# An antibody Fv against a death-on-curing family toxin

The target is a death-on-curing family toxin from a type II toxin-antitoxin system of Chloroflexia. Its site is a loop rich in hydrophobic residues, bordered by helices that carry charged side chains.

Target sequence: MVLAPADILLIHELLMTSFGGMRGITESGFGRLEGAAAAPSASAFGMEIFPSAREKAGALCYAIMKAHPFSDGNKRVALVALDMALDAAGLRLQASNHEAYSAIMALADGSMSREGLLDWLERHSTER

Starting Fv: VH: QITLKESGPTLVKPTQTLTLTCTFSGFSLSTSSMRVSWIRQPPGKALEWLALIDYKDKKANNPSLKSRLTVTKDTSKNQVVLTMTNMDPVDTATYYCARLLFSYSFAYWGQGTLVTVSS VL: DIQMTQSPSSLSTSVGDRVTITCRASQGIGKWLAWYQQKPGKAPKLLIYETDELRSGVASRFSGSGSGTDFTFTISSLQPEDVATYFCQQSKQVPLTFGQGTKLEIK

Computed backbone of the complex, before any changes:
Amino acid sequence: MVLAPADILLIHELLMTSFGGMRGITESGFGRLEGAAAAPSASAFGMEIFPSAREKAGALCYAIMKAHPFSDGNKRVALVALDMALDAAGLRLQASNHEAYSAIMALADGSMSREGLLDWLERHSTER
Amino acid sequence: QITLKESGPTLVKPTQTLTLTCTFSGFSLSTSSMRVSWIRQPPGKALEWLALIDYKDKKANNPSLKSRLTVTKDTSKNQVVLTMTNMDPVDTATYYCARLLFSYSFAYWGQGTLVTVSS
Amino acid sequence: DIQMTQSPSSLSTSVGDRVTITCRASQGIGKWLAWYQQKPGKAPKLLIYETDELRSGVASRFSGSGSGTDFTFTISSLQPEDVATYFCQQSKQVPLTFGQGTKLEIK
Repeated sequence: MVLAPADILLIHELLMTSFGGMRGITESGFGRLEGAAAAPSASAFGMEIFPSAREKAGALCYAIMKAHPFSDGNKRVALVALDMALDAAGLRLQASNHEAYSAIMALADGSMSREGLLDWLERHSTER
Repeated sequence: QITLKESGPTLVKPTQTLTLTCTFSGFSLSTSSMRVSWIRQPPGKALEWLALIDYKDKKANNPSLKSRLTVTKDTSKNQVVLTMTNMDPVDTATYYCARLLFSYSFAYWGQGTLVTVSS
Repeated sequence: DIQMTQSPSSLSTSVGDRVTITCRASQGIGKWLAWYQQKPGKAPKLLIYETDELRSGVASRFSGSGSGTDFTFTISSLQPEDVATYFCQQSKQVPLTFGQGTKLEIK
């Protein structure tokens, strides 16, 4: 598990405190959050589905976006979670705020697929 | 742009060992996450998965063939190699290499190479 | 091994028609199913993964649904360029296995 559900809840609380929006999470929202947090660690037949750090970070970001666990702020939570997941793995996101925002919006509106996000991360992250 | 190309012999005699090489362009085995698989398709028949190897050298082989199969990679040449021992006429097929996406679906395929096993 | 059984084995229909192909797994595979298109002499092309995730660059007339053991592939309005063999593939367990294919033709 790259980030625990508690870490993602903390991210959301801080973002809602800083930028406004509806705080809290429903019981069903928390269930979806737990699923999203587990997604990067998924495995099949003893092999990881997301073996690289970039794949895990992308998986977390997409899972939060798709699960929509919060009433508000899901995009911002997904972006912060992505950045933290890369940082924890010794990677640095190499993108301007505009580039990162554009990628998250493209993921949200469906113009960027999961494959597209992983390709974007390969181009916009570097080892420290 | 990612491309894959299979190379190796197109005719093999029974009992011989087949060695096929998959060469990548637009994608580096040394600096990118990758998962590569070998798949074959006998003429007019269903695809059969053979083996896969990932960037950490984790491997999975089709259990029905695993004693015959070896998959290795050479990151300096950007290549993955399949070795298959004790070839038989029933092994006649088009052999593909493919790169997997997450969820182990085959996103990028080589053009394939037909390998015929006959005396 | 998980066997993948497709229905029908062949299908002939008209341009503009809705096409439905089914795939049944011999045991539960969750959402871990992909659909491919293969034209004669060509390598397969991935259309859909994880049951319903359309690959980037694939036309929106293609879709997938299902879960567990029963899966459906749909072409909403058949086009001439869709003439091909279509097959499913499970990735729940080793060996990764494919359906036998459905040959799609135009009347």

Numbering is sequential along each chain and follows no antibody scheme. All structures and binding outcomes here are computed, and none is measured. Each variant is made from, and compared with, the template, meaning the best design so far.

## CDR-H3 between the target loop and helix

Heavy-chain Phe102Ile + light-chain Glu50Asp is predicted to bind far worse. In the template, this CDR-H3 phenylalanine lies against target Ile49, Phe50, Arg114 and Leu118, while the CDR-L2 glutamate forms a salt bridge with target Arg114. Both replacements have less reach, but the variant has no reliable pose, and their effects cannot be separated.

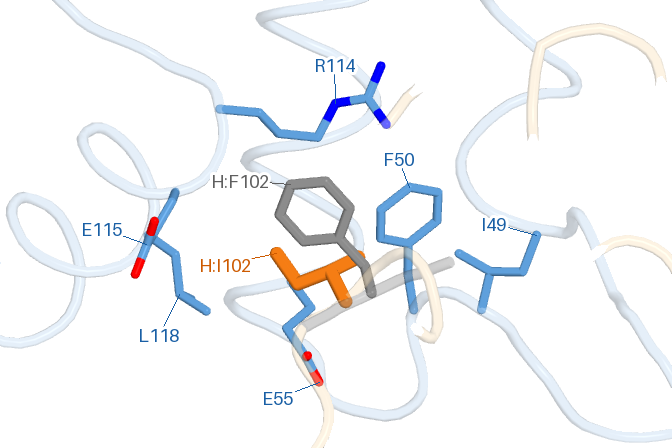
Heavy-chain Phe102Ile, with the old side chain in gray, the new one in orange, and target residues including Ile49, Phe50 and Arg114 in blue. Dashes in these pictures mark polar contacts in a single prediction; the text follows the consensus of the predictions, so the two can differ.

Heavy-chain Leu101Asp comes out far behind in the prediction. The CDR-H3 leucine rests against target Glu115. The model cannot place the variant with confidence, though repulsion between neighboring carboxylates is a plausible cause.

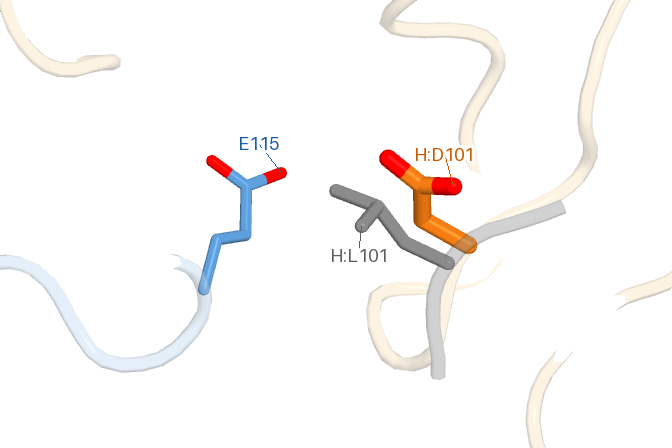
Heavy-chain Leu101Asp beside target Glu115.

Heavy-chain Tyr104Leu is predicted to impair binding. The CDR-H3 tyrosine contacts target Phe45, Met47, Glu48 and Ile49 and hydrogen bonds to the Glu48 backbone. Leucine offers neither the flat ring nor the hydroxyl, and with the pose uncertain, either loss could matter.

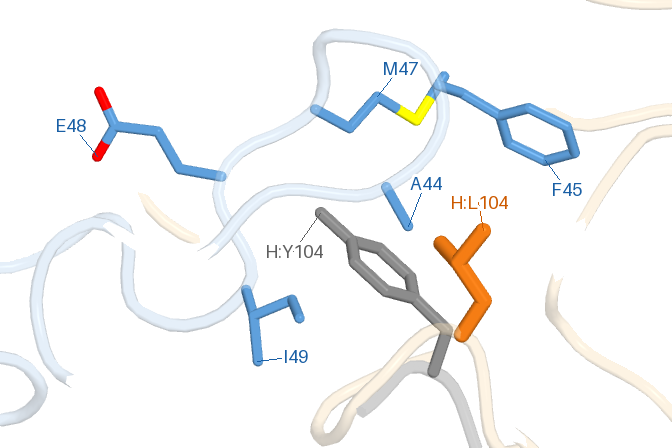
Heavy-chain Tyr104Leu with target Ala44, Phe45, Met47, Glu48 and Ile49.

Heavy-chain Tyr55Gln + Tyr104Leu is far inferior by the score. Heavy-chain Tyr55, in CDR-H2, sits against target Pro51 and hydrogen bonds to its backbone. No dependable pose emerges, but the drop exceeds that of the leucine mutation alone, which suggests that the ring against the proline also contributes.

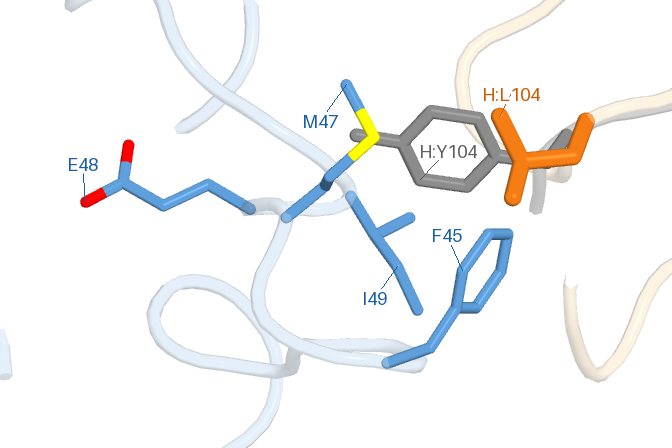
Heavy-chain Tyr104Leu in the double variant, with target Phe45, Met47, Glu48 and Ile49.

Heavy-chain Phe102Ile + light-chain Tyr49Phe is predicted to be strongly deleterious. The light-chain framework tyrosine only grazes target Arg114 and Glu115, and the new contacts are unresolved. Suspicion falls on the isoleucine, now shared by two poor variants, although neither isolates it.

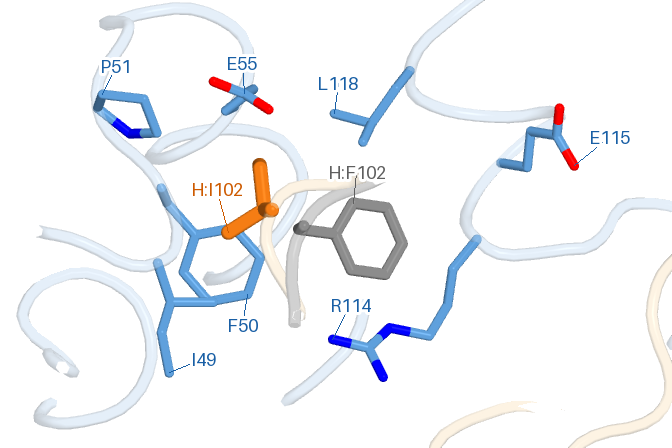
Heavy-chain Phe102Ile laid onto the template's pose, near target Ile49, Phe50, Arg114 and Leu118.

Heavy-chain Phe102Gly + light-chain Val94Met is predicted to bind much worse. Glycine removes the side chain spanning the target's loop and helix, while methionine lengthens a CDR-L3 residue that touches target Phe45. A cavity or crowding could be responsible, and there is no trustworthy pose to tell them apart.

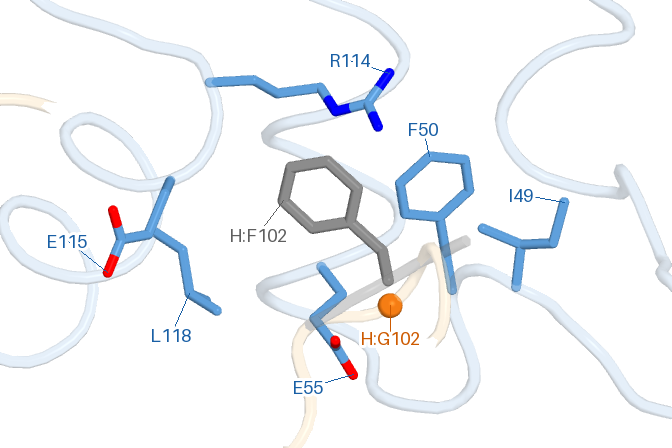
Heavy-chain Phe102Gly among target Ile49, Phe50, Arg114 and Leu118.

Heavy-chain Phe102Tyr is predicted to impair binding severely. A single added hydroxyl leaves the model unsure how the Fv docks. The space bounded by target Ile49, Phe50, Arg114 and Leu118 probably has little room for an extra polar group.

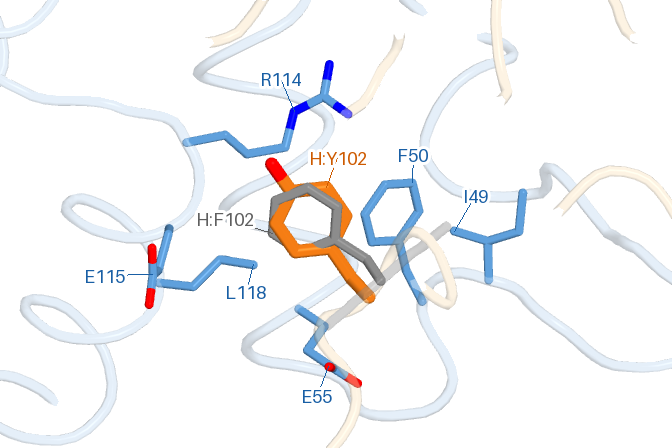
Heavy-chain Phe102Tyr with target Ile49, Phe50, Glu55, Arg114 and Leu118.

Heavy-chain Tyr104Met comes out behind in the prediction. The tyrosine's contacts along the target loop give way to an uncertain pose. Methionine is hydrophobic and flexible, so this result, like the leucine one, suggests that hydrophobicity alone is insufficient here.

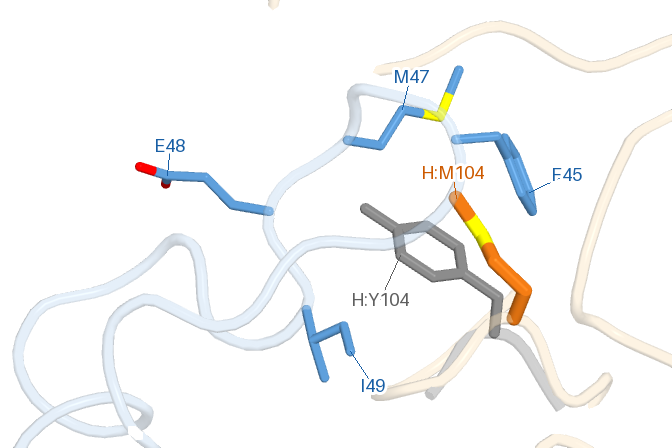
Heavy-chain Tyr104Met beside target Phe45, Met47, Glu48 and Ile49.

Heavy-chain Phe102Asp is far inferior by the score. A short, charged side chain replaces the ring beside target Ile49, Phe50 and Leu118. The geometry is unresolved, but lost packing and the cost of burying a carboxylate are likely reasons.

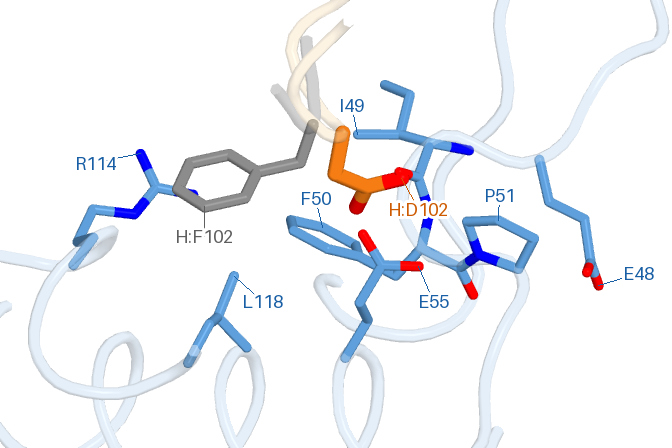
Heavy-chain Phe102Asp laid onto the template's pose, with target Ile49, Phe50, Glu55 and Leu118.

## CDR-H1 and the target loop's backbone

Heavy-chain Arg35Met + light-chain Ser56Thr is predicted to bind far worse. The CDR-H1 arginine hydrogen bonds to the target Ile49 backbone, leans on target Pro51 and forms a salt bridge with target Glu55. The CDR-L2 serine merely brushes target Ser113 and Glu115. Losing the arginine looks the likelier cause, but the mutations come together and yield no reliable pose.

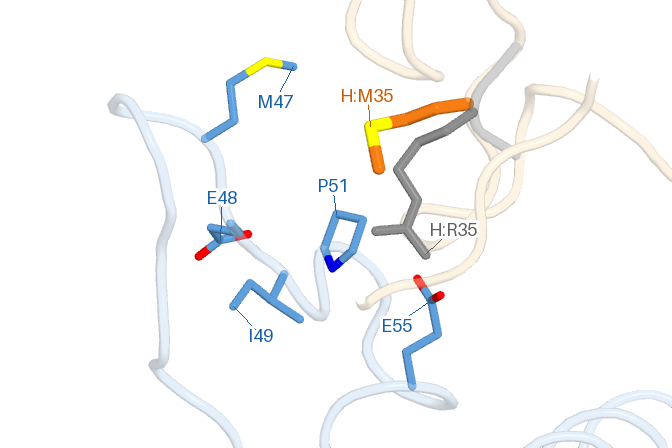
Heavy-chain Arg35Met laid onto the template's pose, near target Ile49, Pro51 and Glu55.

Heavy-chain Arg35Leu is predicted to be strongly deleterious. This variant isolates the position, although its own contacts cannot be assigned. Leucine can neither donate a side-chain hydrogen bond nor pair with target Glu55, so the arginine's long reach and polar tip appear important. The starting Fv remains the template.

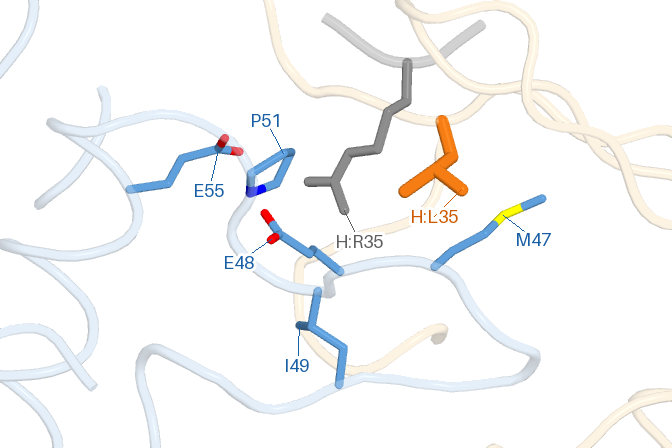
Heavy-chain Arg35Leu with target Glu48, Ile49, Pro51 and Glu55.

## CDR-H3 and CDR-H1 along the target loop

Heavy-chain Ser103Gly is predicted to improve binding and becomes the template. Both residues only skim target Ile49, and the contact changes lie elsewhere. Heavy-chain Thr31 now meets target Glu122, and heavy-chain Ser32 hydrogen bonds to target Ser52 and Glu122. Heavy-chain Leu52 lets go of target Met47, and heavy-chain Tyr55 of target Pro51. Glycine's backbone freedom may let CDR-H3 settle differently.

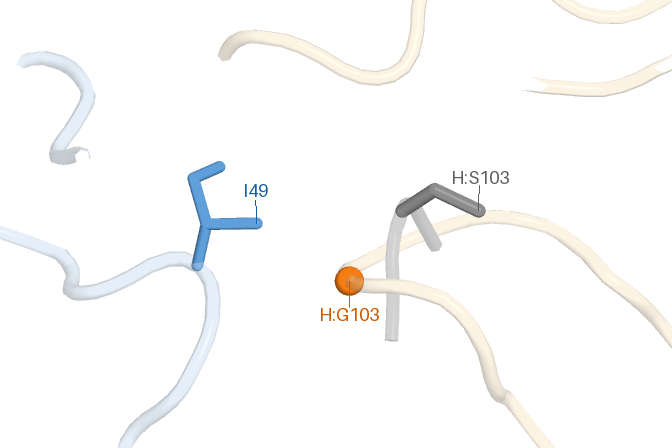
Heavy-chain Ser103Gly beside target Ile49.

Heavy-chain Ser32Met is predicted to bind worse. The CDR-H1 serine hydrogen bonds to target Ser52, Arg54 and Glu122, whereas methionine hardly reaches Ser52. Neighboring heavy-chain Thr31 and Ser33 lose their contacts with target Glu122 and Leu118, respectively. New packing elsewhere, on target Phe45 and Met47, apparently does not compensate.

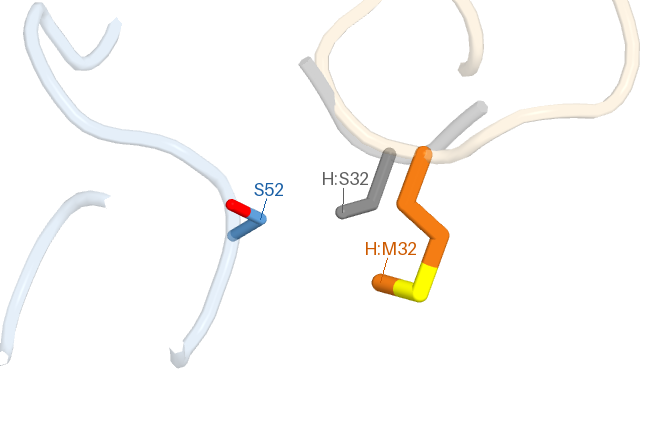
Heavy-chain Ser32Met near target Ser52, with the template laid onto the variant's pose.

Heavy-chain Tyr104Phe comes out far ahead in the prediction and is carried forward with heavy-chain Gly103. The ring keeps target Met47 and Ile49 and regains Phe45, while its contacts with target Glu48 disappear. Heavy-chain Arg35 now hydrogen bonds to that residue's backbone instead, and heavy-chain Leu52 and Asp54 close on target Met47. Read alongside leucine and methionine, this suggests that the position needs the aromatic ring and can spare the hydroxyl. Heavy-chain Thr31 and Ser32 lose their recently gained contacts, which therefore seem dispensable.

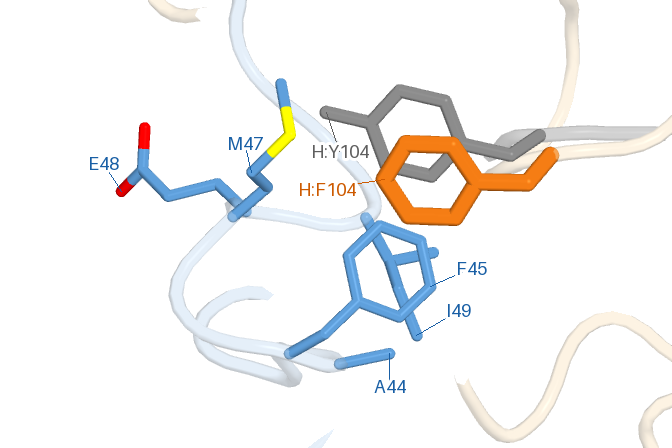
Heavy-chain Tyr104Phe with target Ala44, Phe45, Met47, Glu48 and Ile49.

## The light-chain CDRs and CDR-H1

Light-chain Arg55Asn + Ser91Phe is superior by the score, and both mutations enter the template. In CDR-L2, asparagine gives up the salt bridge to target Glu115 and makes no lasting contact. In CDR-L3, a serine that scarcely meets target Ala44 and Phe45 becomes a ring resting on target Ile49. Heavy-chain Leu52 also gains target Phe45, and light-chain Trp32 gains target Ala42. Fuller hydrophobic coverage of the loop may explain the gain, but neither mutation is tested alone.

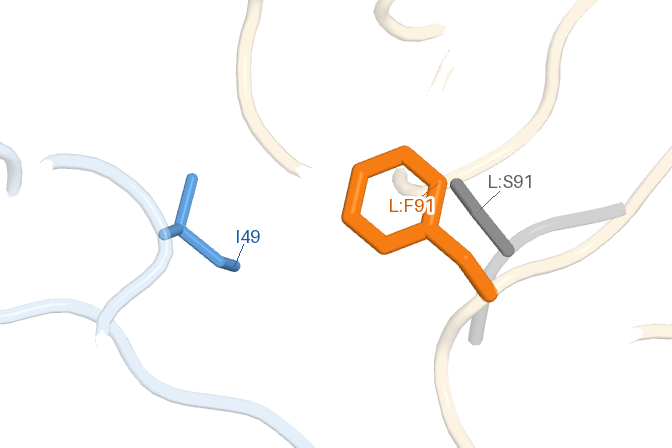
Light-chain Ser91Phe beside target Ile49.

Heavy-chain Ser33Gly + Arg35Met is predicted to impair binding greatly. In the template, the serine lightly touches target Ser52 and Glu55, while the arginine bonds to the target Glu48 backbone and contacts Pro51. The variant cannot be placed reliably. Its result fits the earlier arginine replacements, though the glycine may contribute.

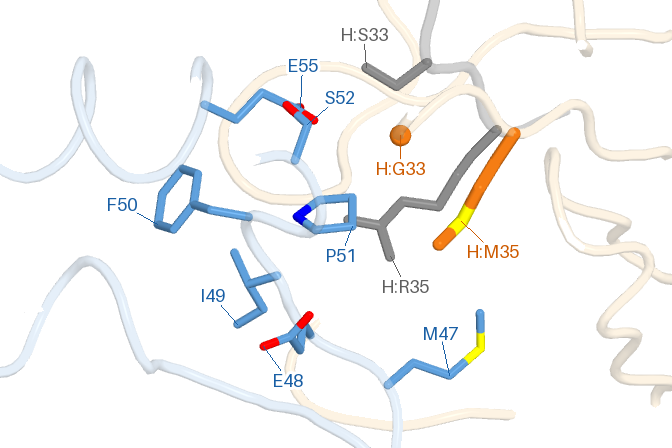
Heavy-chain Ser33Gly + Arg35Met laid onto the template's pose, with target Glu48, Pro51, Ser52 and Glu55.

## The whole interface

The best design carries heavy-chain Ser103Gly + Tyr104Phe and light-chain Arg55Asn + Ser91Phe. It is predicted to bind far better than the starting Fv, and its interface is modelled with confidence. Here heavy-chain Gly103 forms a backbone-to-backbone hydrogen bond with target Ile49, and heavy-chain Tyr55 again engages target Pro51.

Final Fv: VH: QITLKESGPTLVKPTQTLTLTCTFSGFSLSTSSMRVSWIRQPPGKALEWLALIDYKDKKANNPSLKSRLTVTKDTSKNQVVLTMTNMDPVDTATYYCARLLFGFSFAYWGQGTLVTVSS VL: DIQMTQSPSSLSTSVGDRVTITCRASQGIGKWLAWYQQKPGKAPKLLIYETDELNSGVASRFSGSGSGTDFTFTISSLQPEDVATYFCQQFKQVPLTFGQGTKLEIK

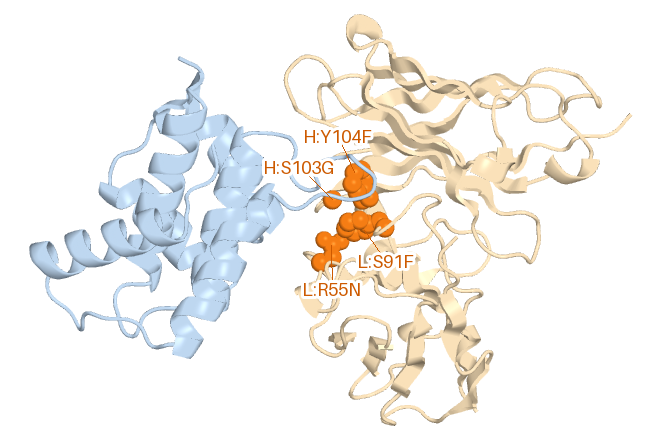
The final complex, with the target in pale blue, the binder in pale orange, and side chains that differ from the start as orange spheres.

The predictions favor aromatic packing around the target loop, combined with hydrogen bonds to its backbone. On the heavy chain, they favor Phe104 against target Phe45 and Met47, Phe102 against target Arg114 and Glu115, and glycine between the two. Heavy-chain Arg35 supplies a backbone hydrogen bond, as does heavy-chain Tyr55, and heavy-chain Leu101 gives target Glu115 an uncharged neighbor.

On the light chain, Phe91 covers target Ile49, though its predicted benefit is shown only together with light-chain Asn55. Light-chain Glu50, Asp52 and Glu53 complement target Arg114 and Lys66 in the model, but none is tested alone.

The predictions disfavor replacing either CDR-H3 phenylalanine with a nonaromatic side chain or giving it a hydroxyl. They also disfavor aspartate at heavy-chain 101 or 102, methionine at heavy-chain 32, and a hydrophobic substitute for heavy-chain Arg35.